Target, a DUF4864 domain-containing protein from Opitutae: MRGWVVAFLGIWLATATAGAPERAESWRLSPAETRDAVRATVAAQLQALRAGKFDAAYALAASGIRRQFTAPGFAAMLRRGYPALLEHRRFEAGLVRGDRERHAQVTFTVYDAADTAKDYRYTLVNEDGRWLIEGVVAGRAEPSRGI

Starting nanobody: QVQLVESGGGLVQAGGSLRLSCAASGNINGDYFMGWYRQTPGSQRELVATILYFLGDFAGNTNYVDSVKGRFTISGDNAKNTVYLQMSSLKPEDTAVYYCNLRLRRGWFIIPGDYWGQGTQVTVSS

The predicted pose of the binder on its target:
């Protein structure tokens, strides 16, 4: 009853310190159950943010985010840097890809009242059977339309 | 490629004050957390305070360990890429080596590979 946990933790520590934004080569389309759960988490957070329910949005953030930000600090960061996530009128989910373990990525496109599109790439992690948002990267700022 | 230079440590009597400085240099693009950690012999480094650099400004989102709340203040100077730790009402238990830290961010992610200063000794005598 020894060595297994230490060996896996050592390997995973190296993987975890590599960061999450770029794993494209090993990522595959997620099965429907994972896809639906991942999309549901992001959709719930976007709905909470539009409704001004920042505590509900914070509860959908993974432990890594919660260690970086208090709930008020998270709300302040979103208001200043991510107004499109607060002011959207509709959104569309992209394809969900995963590493067949604990991580998944999905791009959501959000649309404002003028139907201006902005893309956000979400990375999620599964913590104790729940898909939670580990991070978001804004897409490219192009004058292209999402439709 | 980021370098951190600390200054302002030294010996002070209990109840006194010190101001630590950490100047960041190198090619720093985007957002980051800067902060201070401290370490006594035989212990792990302990977070003291952090501040967020976001959208070109050291504005808001500070965190402190409970033992320093109300006594220590972290702040930043955008023009100098420098953060300060104003330490007031110092106690002997604040005696430690203080390390500056910088963690790069992209979006909401911390980019792996923390940057650390060499440390500066703070000694609070009774």
């Amino acid at each position: 009853m020894r060595g297994w946990v230490v060996a896996f933790l050592g390997i995973w520590l190296a993987t975890a310190t590599a960061g999450a934004p770029e794993r494209a080569e090993s990522w595959r389309l997620s099965p429907a159950e994972t896809r639906d759960a991942v999309r549901a988490t992001v959709a719930a957070q976007l709905q909470a943010l539009r409704a001004g329910k920042f505590d509900a949005a914070y509860a959908l953030a993974a432990s890594g985010i919660r260690r970086q930000f208090t709930a008020p600090g998270f709300a302040a960061m979103l208001r200043r840097g991510y107004p499109a996530l607060l002011e959207h009128r509709r959104f569309e989910a992209g394809l969900v890809r995963g590493d067949r373990e604990r991580h998944a990525q999905v791009t959501f496109t959000v649309y404002d009242a003028a139907d201006t599109a902005k893309d956000y790439r979400y990375t999620l992690v599964n913590e104790d059977g729940r898909w939670l948002i580990e991070g978001v990267v804004a897409g490219r700022a192009e004058p292209s339309r999402g439709i | 490629q980021v370098q951190l230079v600390e200054s302002g440590g030294g010996l002070v009597q209990a109840g006194g004050s010190l101001r630590l400085s950490c100047a960041a240099s190198g090619n720093i693009n985007g957002d980051y957390f800067m902060g201070w950690y401290r370490q006594t012999p035989g212990s792990q480094r302990e977070l003291v305070a952090t501040i967020l650099y976001f959208l070109g400004d050291f504005a808001g989102n500070t965190n402190y360990v409970d033992s320093v709340k109300g006594r220590f203040t972290i702040s930043g100077d955008n023009a100098k890429n420098t953060v300060y730790l104003q330490m007031s009402s110092l106690k002997p238990e604040d005696t430690a080596v203080y390390y500056c830290n910088l963690r790069l961010r992209r979006g909401w992610f911390i980019i792996p590979g923390d940057y650390w200063g060499q440390g500066t000794q703070v000694t609070v005598s009774s």

The site considered here spans helical and loop residues from G64 to Y82 of the target and a strand from E134 to V137. All structures and binding outcomes below are computed predictions, not experimental measurements. Numbering runs sequentially along each chain rather than by an antibody scheme.

Each candidate makes substitutions in the reference, the best nanobody so far. That is initially the starting design, which cannot be placed reliably on the target, so its residues have no contacts to report.

## Candidate 1

I111P puts a rigid proline into CDR3. Predicted binding is weaker, and the nanobody's position remains uncertain.

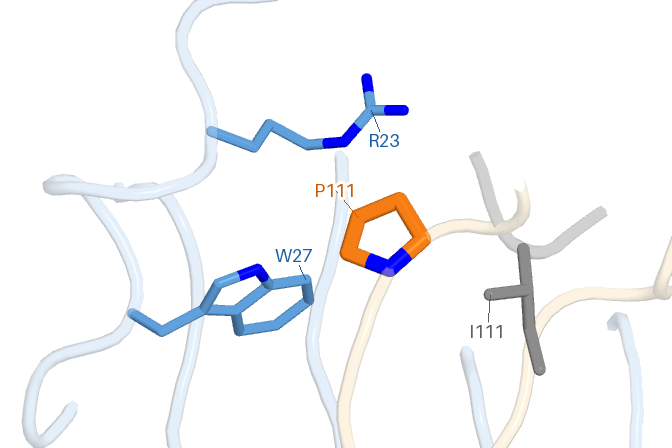
I111P near target R23 and W27, with the old binder overlaid on the new pose, the old side chain gray, the new orange and the target's residues blue. Throughout, dashed lines are the polar contacts of just the one model drawn; the discussion ignores those that don't recur across predictions.

## Candidate 2

F33Y in CDR1 and L52W in CDR2 accompany R106K and F109Y in CDR3. The set is computed to be unfavorable, with no dependable interface to show why.

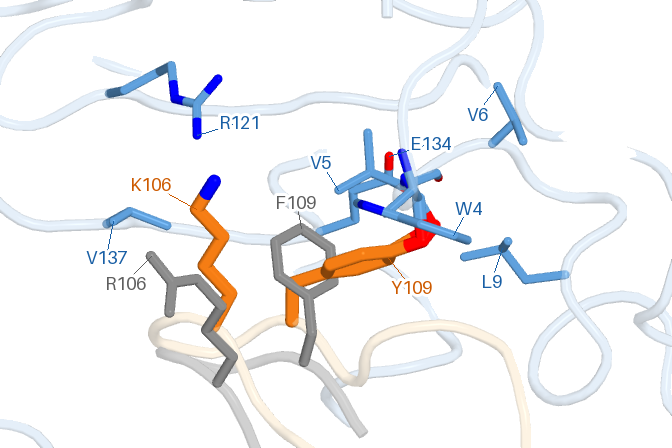
F109Y and R106K, with target residues including W4, R121, E134 and V137.

## Candidate 3

F54W and D57E enlarge CDR2 side chains, while R105L and G107I make CDR3 more hydrophobic. This candidate is predicted to bind worse, and no clear docking emerges.

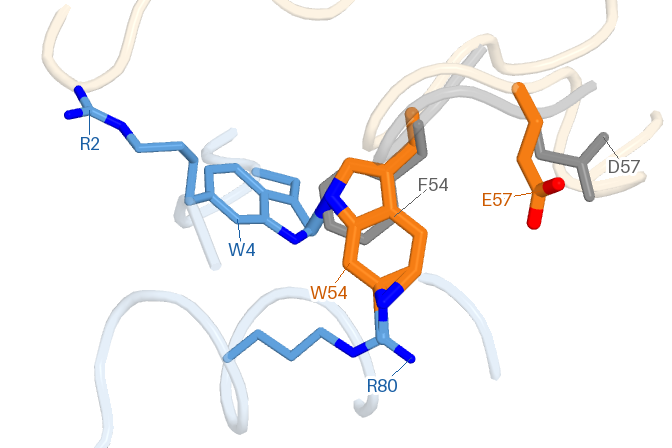
F54W and D57E, overlaid near target R2, W4 and R80.

## Candidate 4

F33T, F54Q and F109I remove an aromatic ring from each CDR, and R106F adds one to CDR3. The result is inferior by the score and still lacks a trustworthy placement.

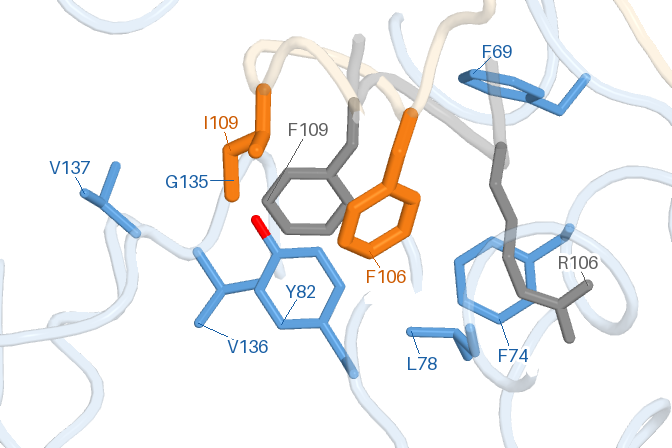
R106F and F109I, overlaid among target residues including F69, F74, Y82 and V136.

## Candidate 5

P112L replaces a CDR3 proline with leucine. Predicted binding is stronger, and this becomes the reference.

There is now a credible pose, with binder W108 against a hydrophobic target patch and binder F54 and D57 at target R80. L112 itself only grazes target T15, so the benefit probably comes from freeing the loop's backbone.

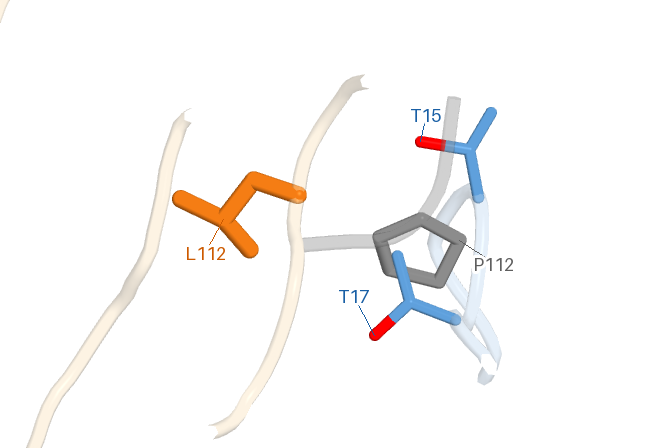
P112L, overlaid beside target T15 and T17.

## Candidate 6

G113T adds a branched side chain at a CDR3 position with no steady target contact. Predicted binding is much weaker, and the pose becomes unreliable. Threonine may distort the loop, but the contacts offer no explanation.

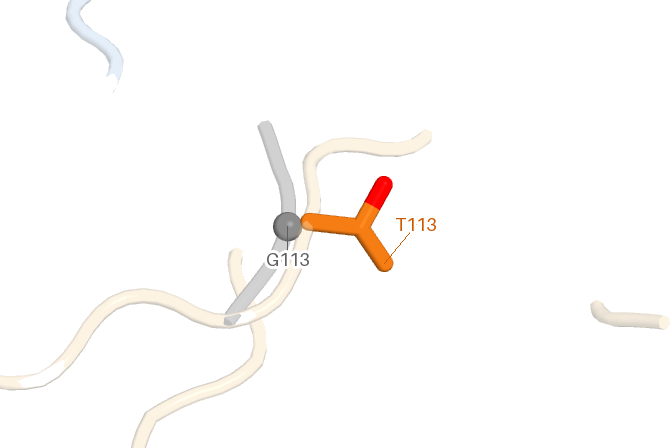
G113T, with no target residue close enough to draw.

## Candidate 7

F109Y adds a hydroxyl to the CDR3 ring that rests against target G64 and Q68. The substitution is computed to be unfavorable. The docking is no longer clear, perhaps because this arrangement of the loop accommodates the hydroxyl poorly.

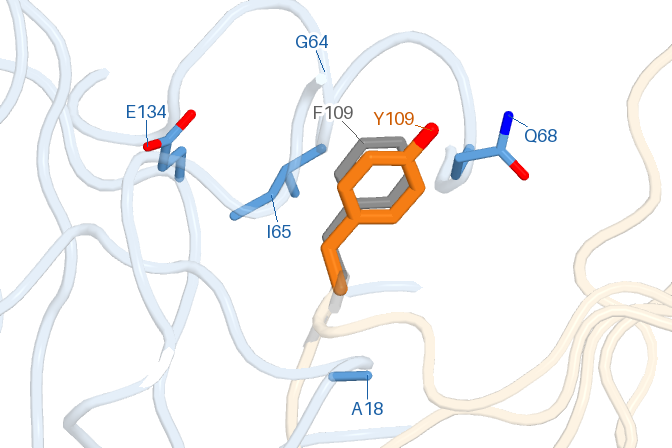
F109Y, with target residues including G64, I65, Q68 and E134.

## Candidate 8

R103Q and G113D make CDR3 more negative. R103 brushes target Q68, while G113 has no lasting partner. The pair is predicted to bind worse and leaves the placement uncertain, with neither substitution separately accountable.

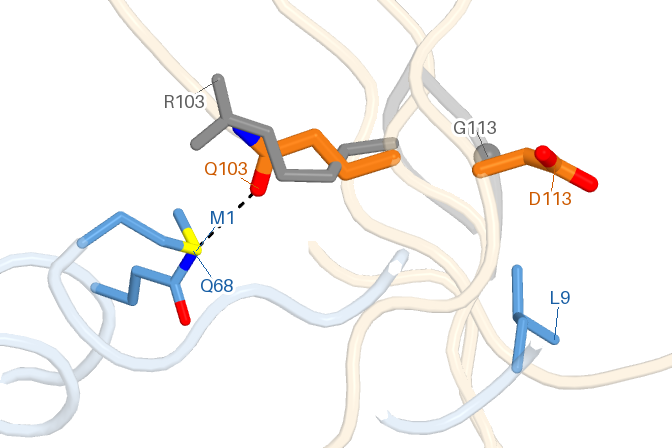
R103Q and G113D, with target M1, L9 and Q68.

## Candidate 9

I111P returns, now next to L112, replacing an isoleucine that makes no consistent target contact. It is far inferior by the score, and the pose is unresolved. An effect on backbone shape seems likelier than lost packing.

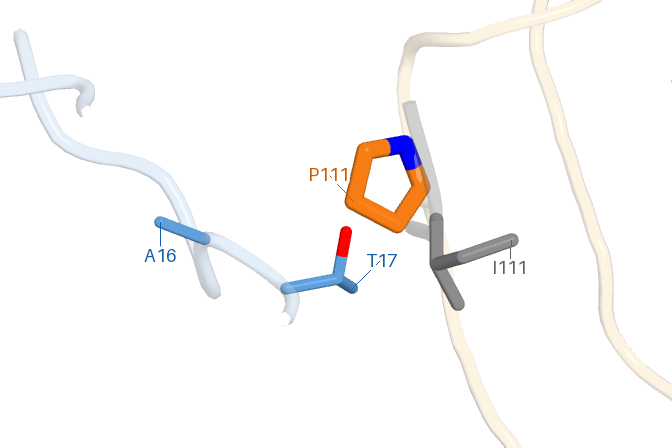
I111P, laid onto the reference pose near target A16 and T17.

## Candidate 10

R105Y exchanges a CDR3 arginine, in light contact with target F69, for tyrosine. Predicted binding is essentially unchanged, so the reference stays. The pose shifts, but Y105 also merely skims F69, which may be why the ring adds little.

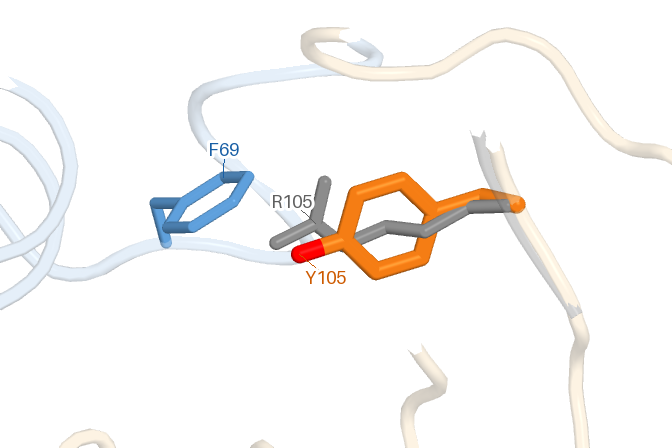
R105Y, overlaid beside target F69.

## Candidate 11

F109Y, at the contact with target G64 and Q68, is paired with D114Q, which neutralizes a CDR3 residue lacking a regular target partner. Predicted binding is weaker, with no reliable docking. Removing that charge does not rescue the tyrosine.

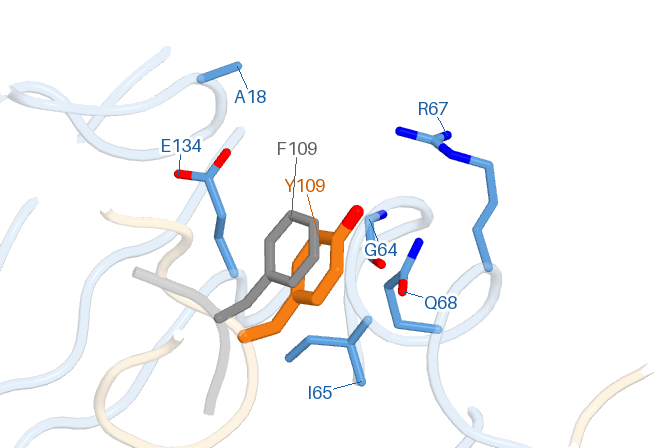
F109Y, laid onto the reference pose near target residues including G64, R67 and Q68.

## Candidate 12

W108I and F109E replace neighboring CDR3 aromatics. W108 nestles among target Q45, I65, F74, M77, L78, Y82, I133 and V136, and forms a backbone-to-backbone hydrogen bond with V136. F109 lies against target G64 and Q68.

The pair is computed to be strongly unfavorable, and no convincing pose remains. Shrinking a hydrophobic anchor and placing a charge beside it could each contribute.

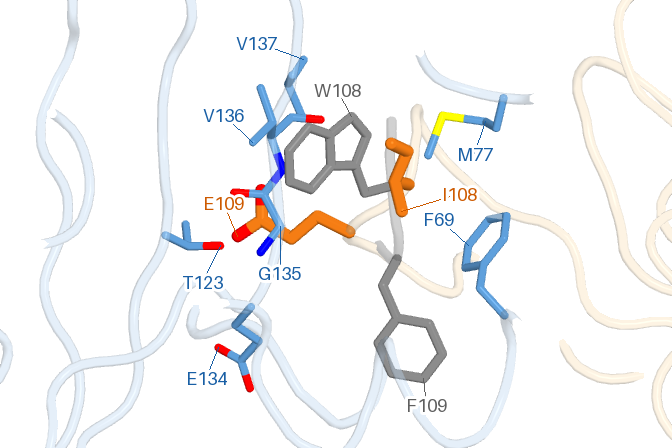
W108I and F109E, laid onto the reference pose near target residues including F69, M77 and V136.

## Candidate 13

F54I and A59T in CDR2 join I110P and G113S in CDR3. F54 lies against target M77, R80 and G81, its backbone hydrogen-bonded to R80, which A59 just reaches. I110 covers target V137, and G113 has no stable contact.

This candidate is predicted to bind much worse and cannot be placed with confidence. It may disturb helix and strand contacts at once, though the individual effects are inseparable.

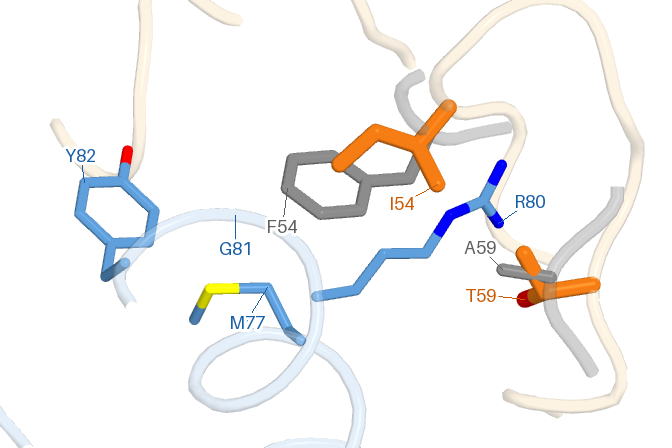
F54I and A59T, laid onto the reference pose by target M77, R80, G81 and Y82.

## Candidate 14

R106G and G107R move an arginine one step along CDR3. R106 leans on target V137, and G107 lightly meets target Y82 and V136. Predicted binding is far weaker, with the docking in doubt. Position 107 may lack room for arginine, or the turn may need glycine's flexibility there.

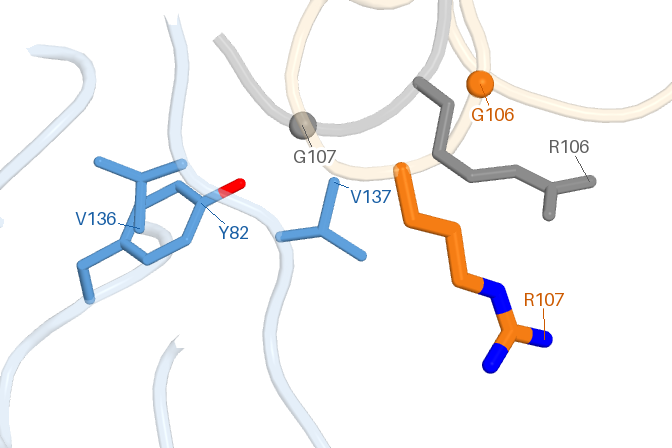
G107R and R106G, laid onto the reference pose by target Y82, V136 and V137.

## Candidate 15

R103Q, W108I, I111P and G113D are combined in CDR3. W108 occupies the hydrophobic patch around target M77, Y82 and V136, R103 grazes target Q68, and I111 and G113 have no steady partners. The combination is superior by the score and becomes the reference.

The pose shifts. I108 now meets target F69, while binder F109 gains packing against target M77 and Y82, and the backbone of binder G107 hydrogen-bonds to Y82. Q103 still only brushes Q68, and P111 and D113 remain without lasting contacts. The salt bridge from binder D57 to target R80 is lost, as is the packing of binder R106 against target V137.

Each of these substitutions appears earlier in a candidate predicted to bind worse. Together they probably rearrange the loop, letting F109 take over part of the tryptophan's role.

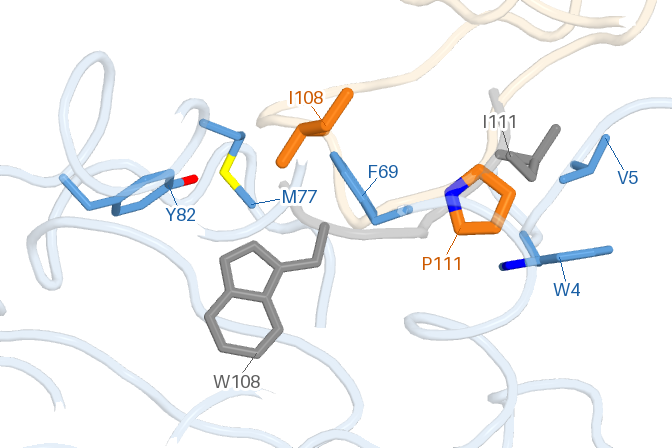
W108I and I111P, overlaid among target W4, V5, F69, M77 and Y82.

## Candidate 16

R105Y and F109Y put tyrosines into this CDR3. R105 now skims target Q68, and F109 sits among target I65, M77, Y82, G135 and V136. Predicted binding is stronger, and both are carried forward.

In another shift of pose, both tyrosines lie against target F69, with Y109 also against Q68, and binder I108 sits at target M77 and Y82. Binder F54 gains packing against target R80, D57 recovers its salt bridge there, and framework N61 hydrogen-bonds to target T70. Binder G107 loses its bond to Y82.

Earlier, R105Y alone is computed to be neutral and F109Y alone unfavorable. Their pairing, the remodeled loop, or both may let the rings gather around F69.

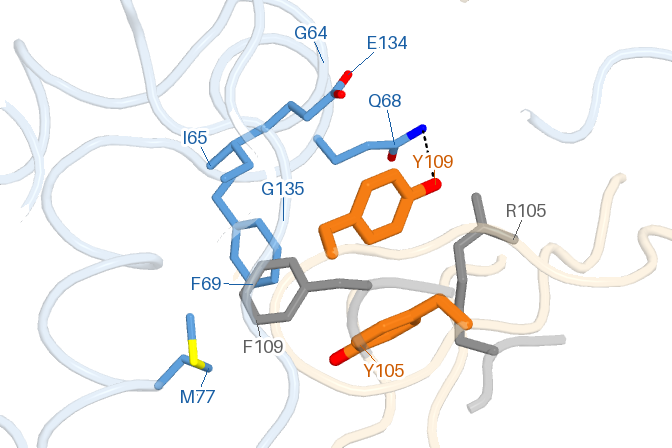
F109Y and R105Y, with target residues including I65, Q68, F69 and M77.

## Candidate 17

L55P and D57E in CDR2 come with R106Y and I108V in CDR3. L55 holds target R80 through packing and a backbone hydrogen bond, alongside the D57 salt bridge. R106 just reaches target V137, while I108 contacts target M77 and Y82 and pairs its backbone with that of V136.

The set is computed to be highly unfavorable, leaving no dependable pose. Altered geometry around R80 and reduced hydrophobic bulk at 108 are both plausible causes.

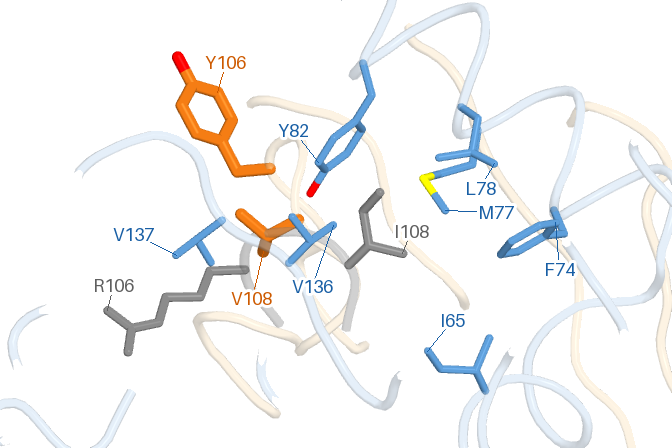
I108V and R106Y, with target residues including M77, Y82, V136 and V137.

## The resulting design

Candidate 16 is the best overall and is predicted to bind far better than the start, with a confidently modeled interface. It carries R103Q, R105Y, W108I, F109Y, I111P, P112L and G113D.

Final sequence: QVQLVESGGGLVQAGGSLRLSCAASGNINGDYFMGWYRQTPGSQRELVATILYFLGDFAGNTNYVDSVKGRFTISGDNAKNTVYLQMSSLKPEDTAVYYCNLQLYRGIYIPLDDYWGQGTQVTVSS

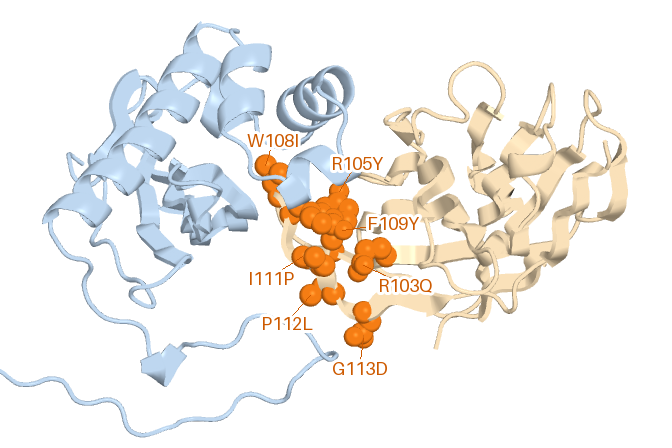
The final complex, with the target pale blue, the binder pale orange and side chains that differ from the start as orange spheres.

## What this target wants

The predictions favor aromatic and aliphatic side chains around target F69, supplied by binder F33, L52, Y105 and Y109. Nearby, framework asparagines provide polar contacts, with N61 hydrogen-bonding to target Q68 and T70, and N63 to the backbone of target R67.

They also favor hydrophobic cover for target M77, Y82 and V137, here from binder I108 and I110, with backbone pairing between I108 and target V136. Target R80 is held by packing and backbone hydrogen bonds from binder F54 and L55, and by the acidic side chain of D57.

Combinations that put proline at binder position 55 or 110, glutamate at 109 or arginine at 107 are computed to be strongly unfavorable, though none of these substitutions is tested alone. Threonine at 113 is strongly disfavored by itself. Positions 111 to 113 appear to act through loop shape, so the predictions favor judging CDR3 substitutions together, in the loop that will carry them.